Designing a minibinder against an ABM domain-containing protein

The site on this ABM domain-containing protein is built mostly from β-strands, with aromatic and aliphatic side chains lying beside charged ones. A binder has to cover the greasy surface while leaving the charges and backbone polar groups with partners or access to water.

Target sequence: MIVRMWEAKAEPYGFADLITWVCETALPEFEHDPLHLSSEVFSSTDHRLVVISKWRSSPQALPDPPPTLVTRPPHSWDFTQVDR

Starting binder, 94 residues: SKEERKKEIEKAIKKAIKEYKKAKKEGEKNPEVDAVLPFLYAELDVDAMLAIMDAFEKYDDGGEEQEYGLQLLADKNGNLVIRFITKEEAEKQQ

Computed backbone of the complex, before any changes:
Amino acid sequence: MIVRMWEAKAEPYGFADLITWVCETALPEFEHDPLHLSSEVFSSTDHRLVVISKWRSSPQALPDPPPTLVTRPPHSWDFTQVDR
Amino acid sequence: SKEERKKEIEKAIKKAIKEYKKAKKEGEKNPEVDAVLPFLYAELDVDAMLAIMDAFEKYDDGGEEQEYGLQLLADKNGNLVIRFITKEEAEKQQ
Repeated sequence: MIVRMWEAKAEPYGFADLITWVCETALPEFEHDPLHLSSEVFSSTDHRLVVISKWRSSPQALPDPPPTLVTRPPHSWDFTQVDR
Repeated sequence: SKEERKKEIEKAIKKAIKEYKKAKKEGEKNPEVDAVLPFLYAELDVDAMLAIMDAFEKYDDGGEEQEYGLQLLADKNGNLVIRFITKEEAEKQQ
């Protein structure tokens, strides 16, 4: 199982729109992939958004967010979750 | 405190990145380095996730591509461990 941790930092005025975009535009692209297991979205008080996506294999990248909503390009890191 | 945990996470990851890169540079075929984090795997929260990602962004200068495979596991006490392995080894375990 592959865990992709994706992080973005929003402009303060764009944080709500970034959350909406992730939930309504970006993440729905994963719904049709049989290798996608789950995604969870977390927010922080300093306007950072974390998406944890879990995959059987071959994780998809999230699309690039609208550039006006973020202060810099998003970062991501891939981990293998070891059972036990 | 949250700040102390953040600093401990950063230190553990920085050390593991340096150790892994040194082992690769010295020609080890399958280096394996563990960052043992100061909290249980079950206690991983968004603040810890951010601290982990911030440490990688700060101390991994691999540019556009992840230079190593990363495993998430718990040790015998249940602590979160990030294990650094080769990309080739990570692909075999998928």

All structures and binding outcomes here are computed predictions, not laboratory measurements.

The starting binder lays helix 2 across the target's strands. Its V46, M49 and L50 cover a patch formed by target F42, R48, V50 and I52, and its D54 forms a salt bridge with target R48. Further along, binder M53 lies over target M5, W6 and E7, while F56 and E57 reach target H75, W77 and F79. On the binder's strand 2, L70 and L72 touch target F79 and pair with the target backbone at T80 and V82. Each variant is made from the running best, initially this design.

The binder with L50V and Q94N is predicted to fall far short of the running best. Binder L50 touches target R48 and V50, whereas valine reaches only R48. At the binder's tail, Q94 rests against target I2, but asparagine merely grazes target T80. The hydrogen bond from binder E57 to target W77 also disappears. Both side chains get shorter, so lost coverage is a plausible cause.

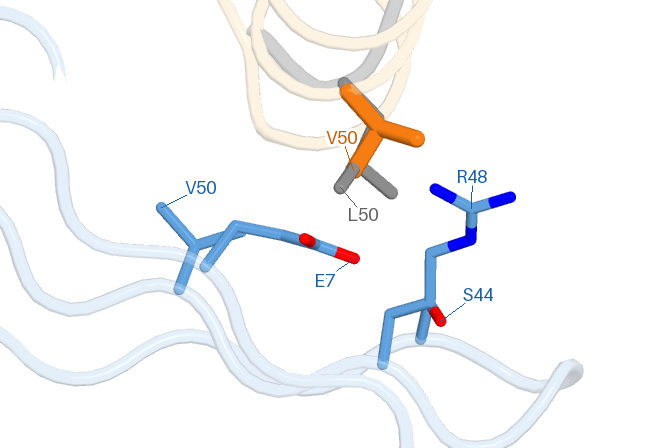
Binder swap L50V, with the old side chain in gray, the new one in orange, and target E7, S44, R48 and V50 in blue. In every panel, a dashed line is a polar contact in that particular model; the text counts only contacts that most of the models share.

Calculations indicate that L50E with L70F strongly disfavors complex formation. The binder cannot be placed reliably, so its new contacts are unknown. Glutamate brings a charge to where leucine covers target V50, and phenylalanine adds a rigid ring beside target F79, next to the strand pairing. Either could be disruptive.

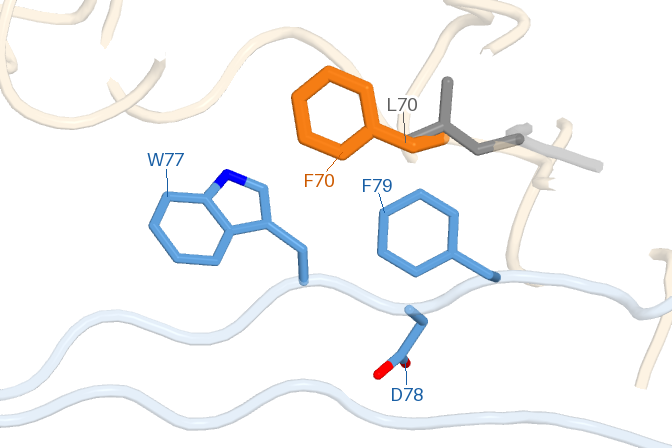
Binder swap L70F beside target W77, D78 and F79.

The L70M and A74W variant, modelled with the target, appears to be a much weaker binder. On strand 2, methionine keeps leucine's contacts and adds target W77, while tryptophan lies against target R84, which alanine hardly reaches. Elsewhere, binder E57 loses its hydrogen bond to target W77, binder Q66 no longer rests on that ring, and binder M53 leaves target W6. The local gains may come at the expense of the wider fit.

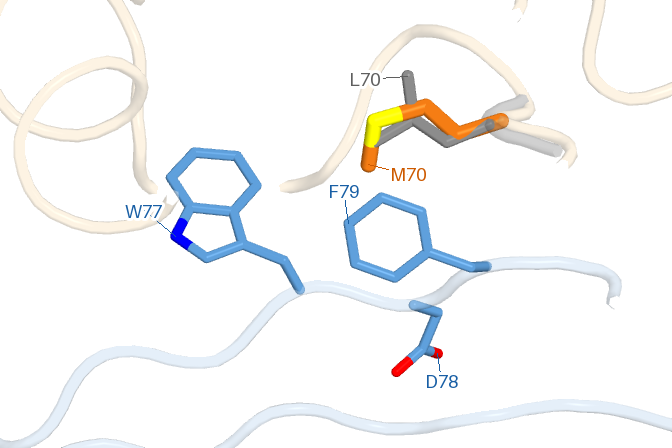
Binder swap L70M beside target W77, D78 and F79.

Following I52W, E57H and Q71S, the binder is expected to bind more weakly. In helix 2, I52 only brushes target F79, while tryptophan sits against both F79 and M5. Histidine keeps target H75 but gives up glutamate's packing and hydrogen bond with W77, and serine on strand 2 largely loses glutamine's contact with target V82. Binder F56 and D60 also leave target F79 and W77, respectively. The new packing seemingly cannot repay these losses.

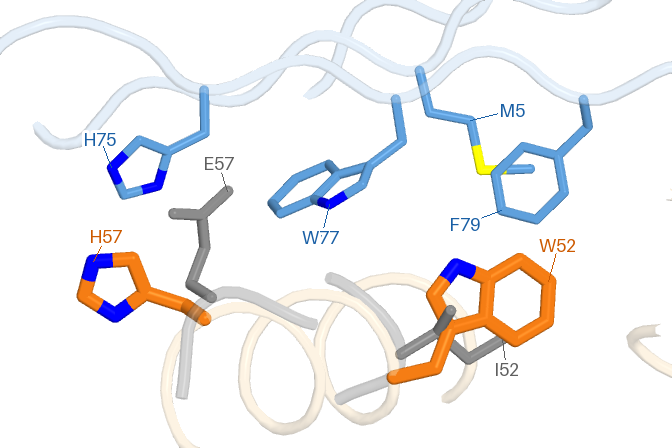
Binder swaps E57H and I52W with target M5, H75, W77 and F79.

For L50F with F56W, predicted binding is far lower, and no dependable arrangement of the complex emerges. Both swaps enlarge helix 2 residues already in contact, L50 with target R48 and V50, and F56 with target W77 and F79. The extra bulk may stop the helix from seating.

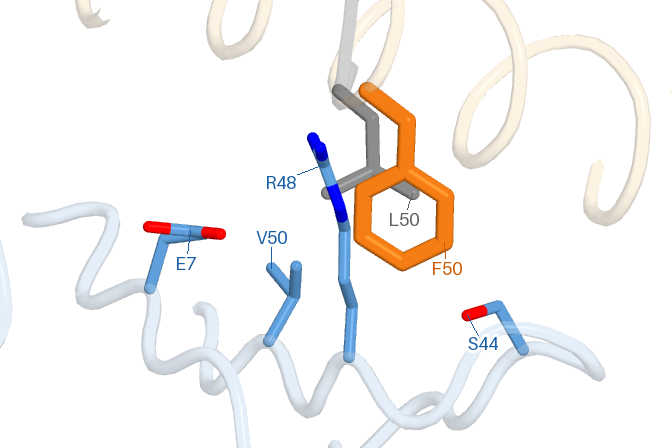
Binder swap L50F among target E7, S44, R48 and V50.

The binder with D54E and L72Y is predicted to underperform the running best by a wide margin, and its position on the target is uncertain. Glutamate keeps the charge that pairs with target R48 but changes its reach. Tyrosine puts a large ring on a residue that touches target F79 and pairs with the target backbone. Either geometry may have little slack.

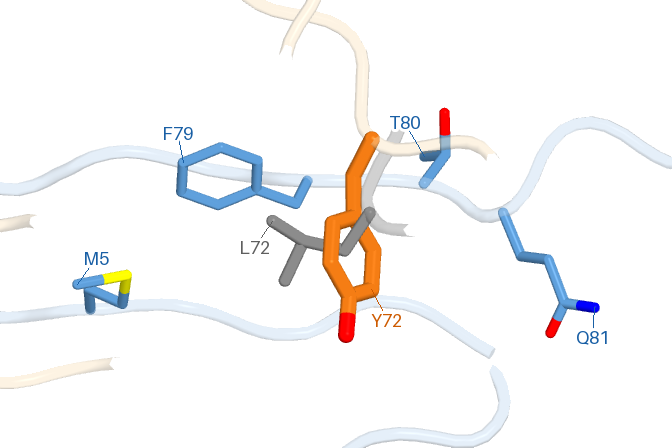
Binder swap L72Y near target M5, F79, T80 and Q81.

Calculations indicate that M53F, F56L and Q66E together disfavor complex formation. Phenylalanine at 53 keeps target M5 and E7 and trades W6 for W77, while leucine at 56 keeps target W77 but loses F79. In a binder loop, Q66 touches target W77 and hydrogen bonds to the D78 backbone. Glutamate holds neither contact, perhaps because it lacks the amide's hydrogen bond donor.

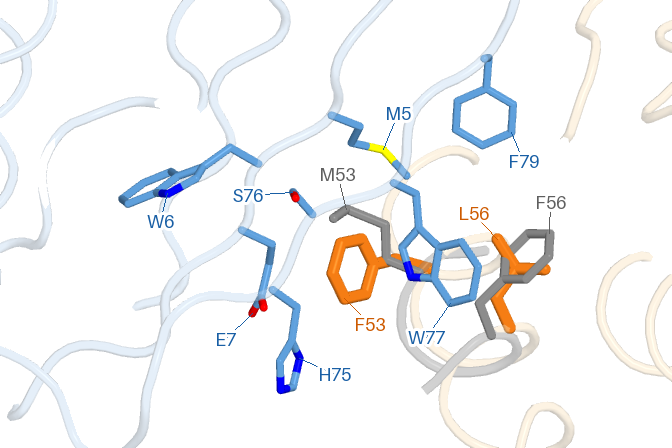
Binder swaps M53F and F56L with target M5, E7, W77 and F79.

The M53A and F56L variant is modelled as a stronger binder and becomes the running best. Alanine touches target E7 and W77 in place of methionine's M5, W6 and E7, and leucine again keeps only W77. Binder L72 gains target V3, although binder E57 loses its hydrogen bond to target W77 and binder D60 leaves that ring. F56L also occurs in the preceding, poorer variant, so the difference lies in alanine versus phenylalanine at 53, in keeping Q66, or both. A less bulky helix face may settle more comfortably.

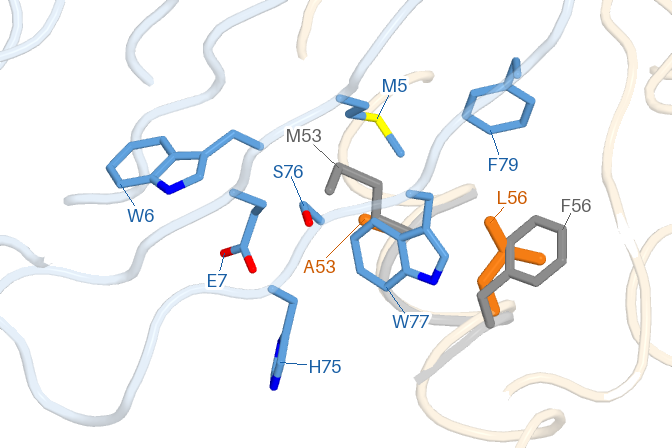
Binder swaps M53A and F56L with target M5, E7, W77 and F79.

Following E57Y and T86P, the binder is predicted to bind more strongly, and both swaps are carried forward. Tyrosine touches target H75 and W77 as glutamate does, but its ring plausibly offers these aromatic side chains a broader surface. Binder V46 also picks up target V50. Position 86, on the binder's strand 3, has no lasting target contact before or after, though proline could contribute indirectly.

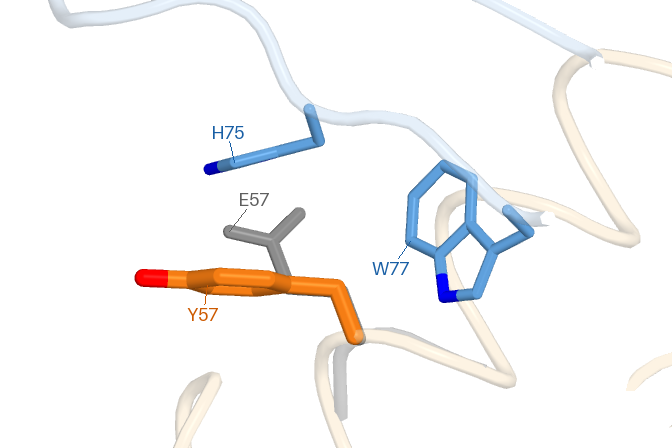
Binder swap E57Y beside target H75 and W77.

For M49L, D54W and K76E, computed binding is much lower, with no trustworthy placement of the binder. Tryptophan cannot form the salt bridge to target R48, and leucine reshapes the side chain covering target F42, V50 and I52. K76E reverses a charge in a binder loop that has no regular target contact. The lost charge pair is a reasonable suspect, but it is not tested alone.

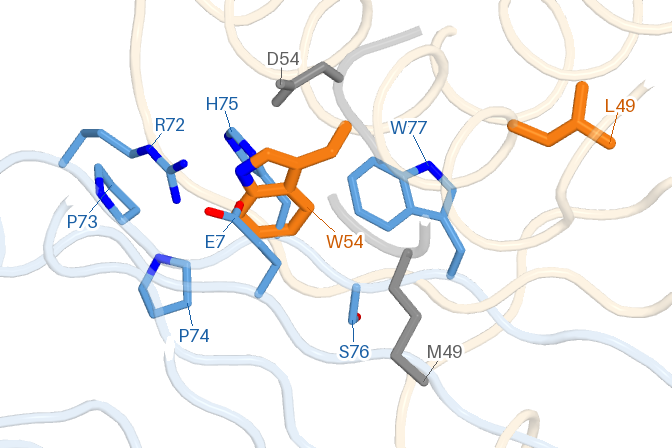
Binder swaps M49L and D54W, with the variant laid onto the earlier design's pose and target E7, R72, H75 and W77 drawn.

The binder with L50E and Y57Q is expected to trail the running best badly, and its docking is unresolved. Glutamine removes the ring lying against target H75 and W77. Glutamate at 50 might seem a partner for target R48, but the leucine it replaces also covers target V50, where burying a carboxylate would probably be costly.

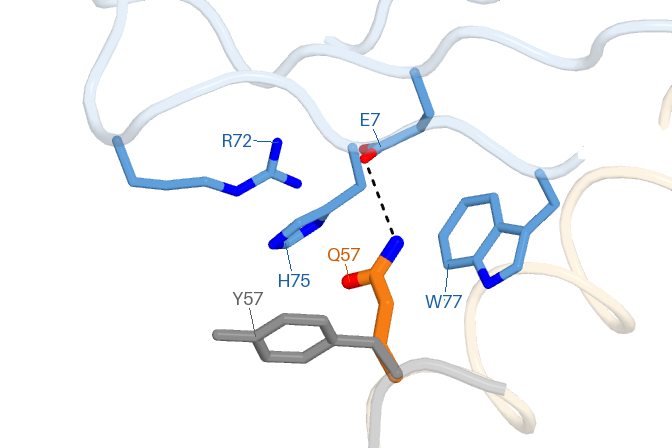
Binder swap Y57Q near target E7, R72, H75 and W77.

Calculations indicate that L70V with D75H, both on strand 2, heavily disfavors complex formation, leaving no clear binding mode. In the running best, L70 spans target W77 and F79, while D75 has no persistent partner on the target. Valine generally suits strands, but it may be too short to cover those rings.

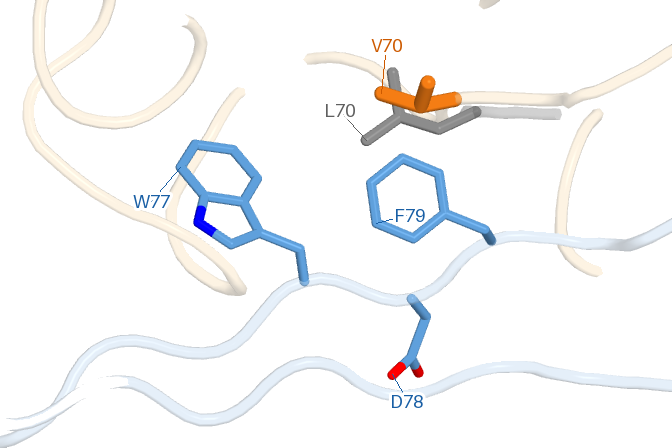
Binder swap L70V beside target W77, D78 and F79.

The Y41T and L50W variant is modelled as a far weaker binder, without a credible bound structure. Threonine replaces a binder loop tyrosine that hydrogen bonds to target Q81, and tryptophan may be too large for leucine's place against target R48 and V50. Smaller, charged and aromatic replacements for L50 all fare poorly, though always alongside another swap.

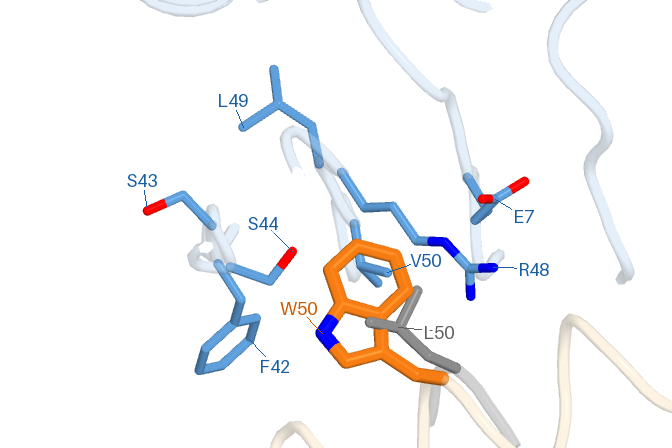
Binder swap L50W among target E7, F42, R48 and V50.

Following E8S, D60G and E64N, the binder is predicted to hold the target more strongly, and all three swaps join the running best. Position 8 is in helix 1, while 60 and 64 are loop residues. None makes sustained contact with the target before or after, so the contacts do not explain the gain. Each swap removes a negative charge, which might ease repulsion from a target that is acidic overall.

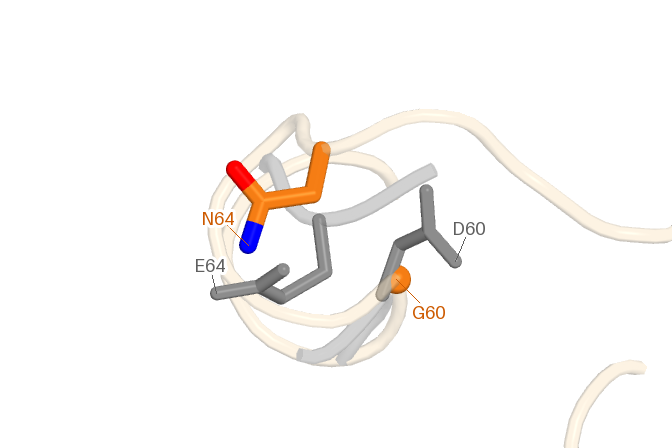
Binder swaps E64N and D60G, with no target residue close enough to be drawn.

For M49I with L70Q, predicted binding is lower. Isoleucine retains methionine's contacts with target F42, V50 and I52. Glutamine keeps target F79 and the T80 pairing, but exchanges packing against W77 for a hydrogen bond to the D78 backbone. Binder A53 gains target M5, and binder L50 loses target E7. The new polar bond may be a poor substitute for nonpolar cover on the tryptophan, though branching at 49 could also matter.

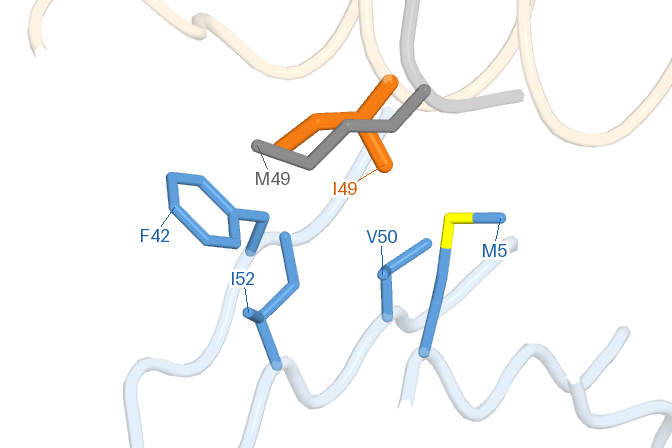
Binder swap M49I among target M5, F42, V50 and I52.

The binder with D54A and Y57S is computed to be far weaker than the running best. Alanine still touches target R48 but cannot pair with its charge. Serine stays against target W77 and replaces tyrosine's packing on H75 with hydrogen bonds to target E7, R72 and H75. Other helix 2 contacts shift, with binder M49 leaving target F42 and V50 for M5. The added hydrogen bonds apparently cannot offset losing both the salt bridge and the ring.

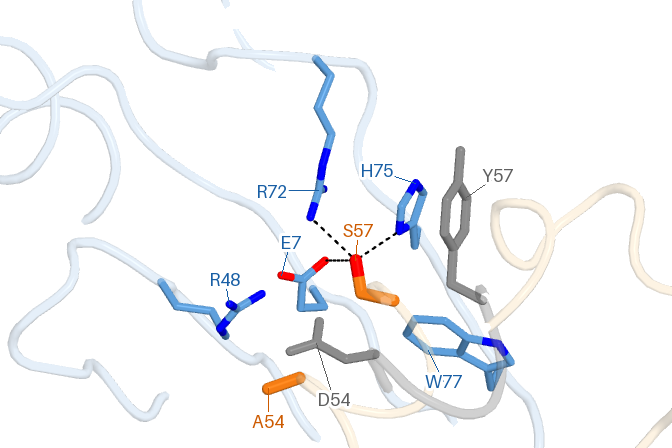
Binder swaps Y57S and D54A with target E7, R48, R72, H75 and W77.

Calculations indicate that A53M with Y57E, which restores two starting residues, disfavors complex formation. Methionine adds target M5 and V50 to alanine's contacts, while glutamate keeps target H75 but loses W77. Binder M49, L50 and L70 lose target V50, E7 and W77, respectively, although M49 gains target M5. The result fits the earlier gains with a small residue at 53 and a ring at 57, without separating their effects.

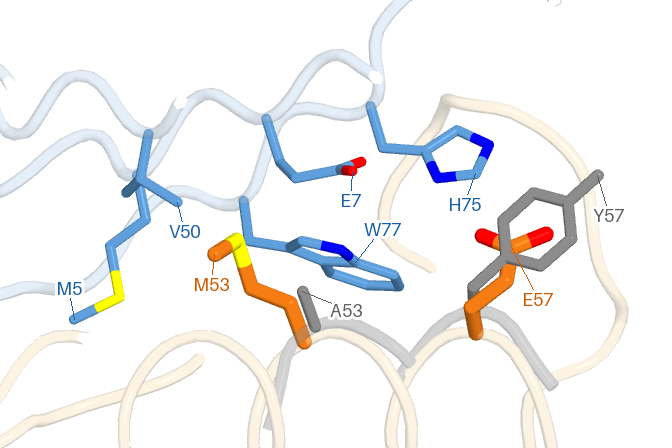
Binder swaps A53M and Y57E with target M5, E7, V50, H75 and W77.

The best design overall carries E8S, M53A, F56L, E57Y, D60G, E64N and T86P. It is predicted to bind far better than the starting binder, and its interface is modelled with confidence.

Final sequence: SKEERKKSIEKAIKKAIKEYKKAKKEGEKNPEVDAVLPFLYAELDVDAMLAIADALYKYGDGGNEQEYGLQLLADKNGNLVIRFIPKEEAEKQQ

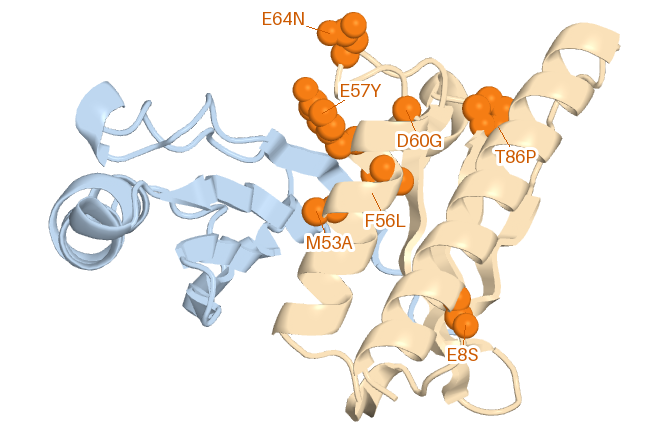
The whole final complex, with the target in pale blue, the binder in pale orange and the side chains that differ from the start as orange spheres.

Against this target, the predictions favor a helix lying across the strands together with a strand that pairs with the target backbone at T80 and V82. On the helix, they favor nonpolar V46, M49 and L50 over target F42, V50 and I52, and aspartate at 54 opposite target R48. Further along, they favor a small residue at 53 combined with leucine at 56, and an aromatic ring at 57 against target H75 and W77. On the binder's strand, leucines at 70 and 72 cover target V3, W77 and F79. Fewer acidic residues away from the interface may also help.

The predictions disfavor variants that change the size, shape or polarity of binder L50, L70 or L72, replace D54, add bulk to the helix face, or trade Y57 for a smaller polar residue. Because the swaps come in groups, these preferences for single positions remain inferences. Several poorer variants gain packing or hydrogen bonds locally, so a new contact is best judged by what the rest of the interface gives up for it.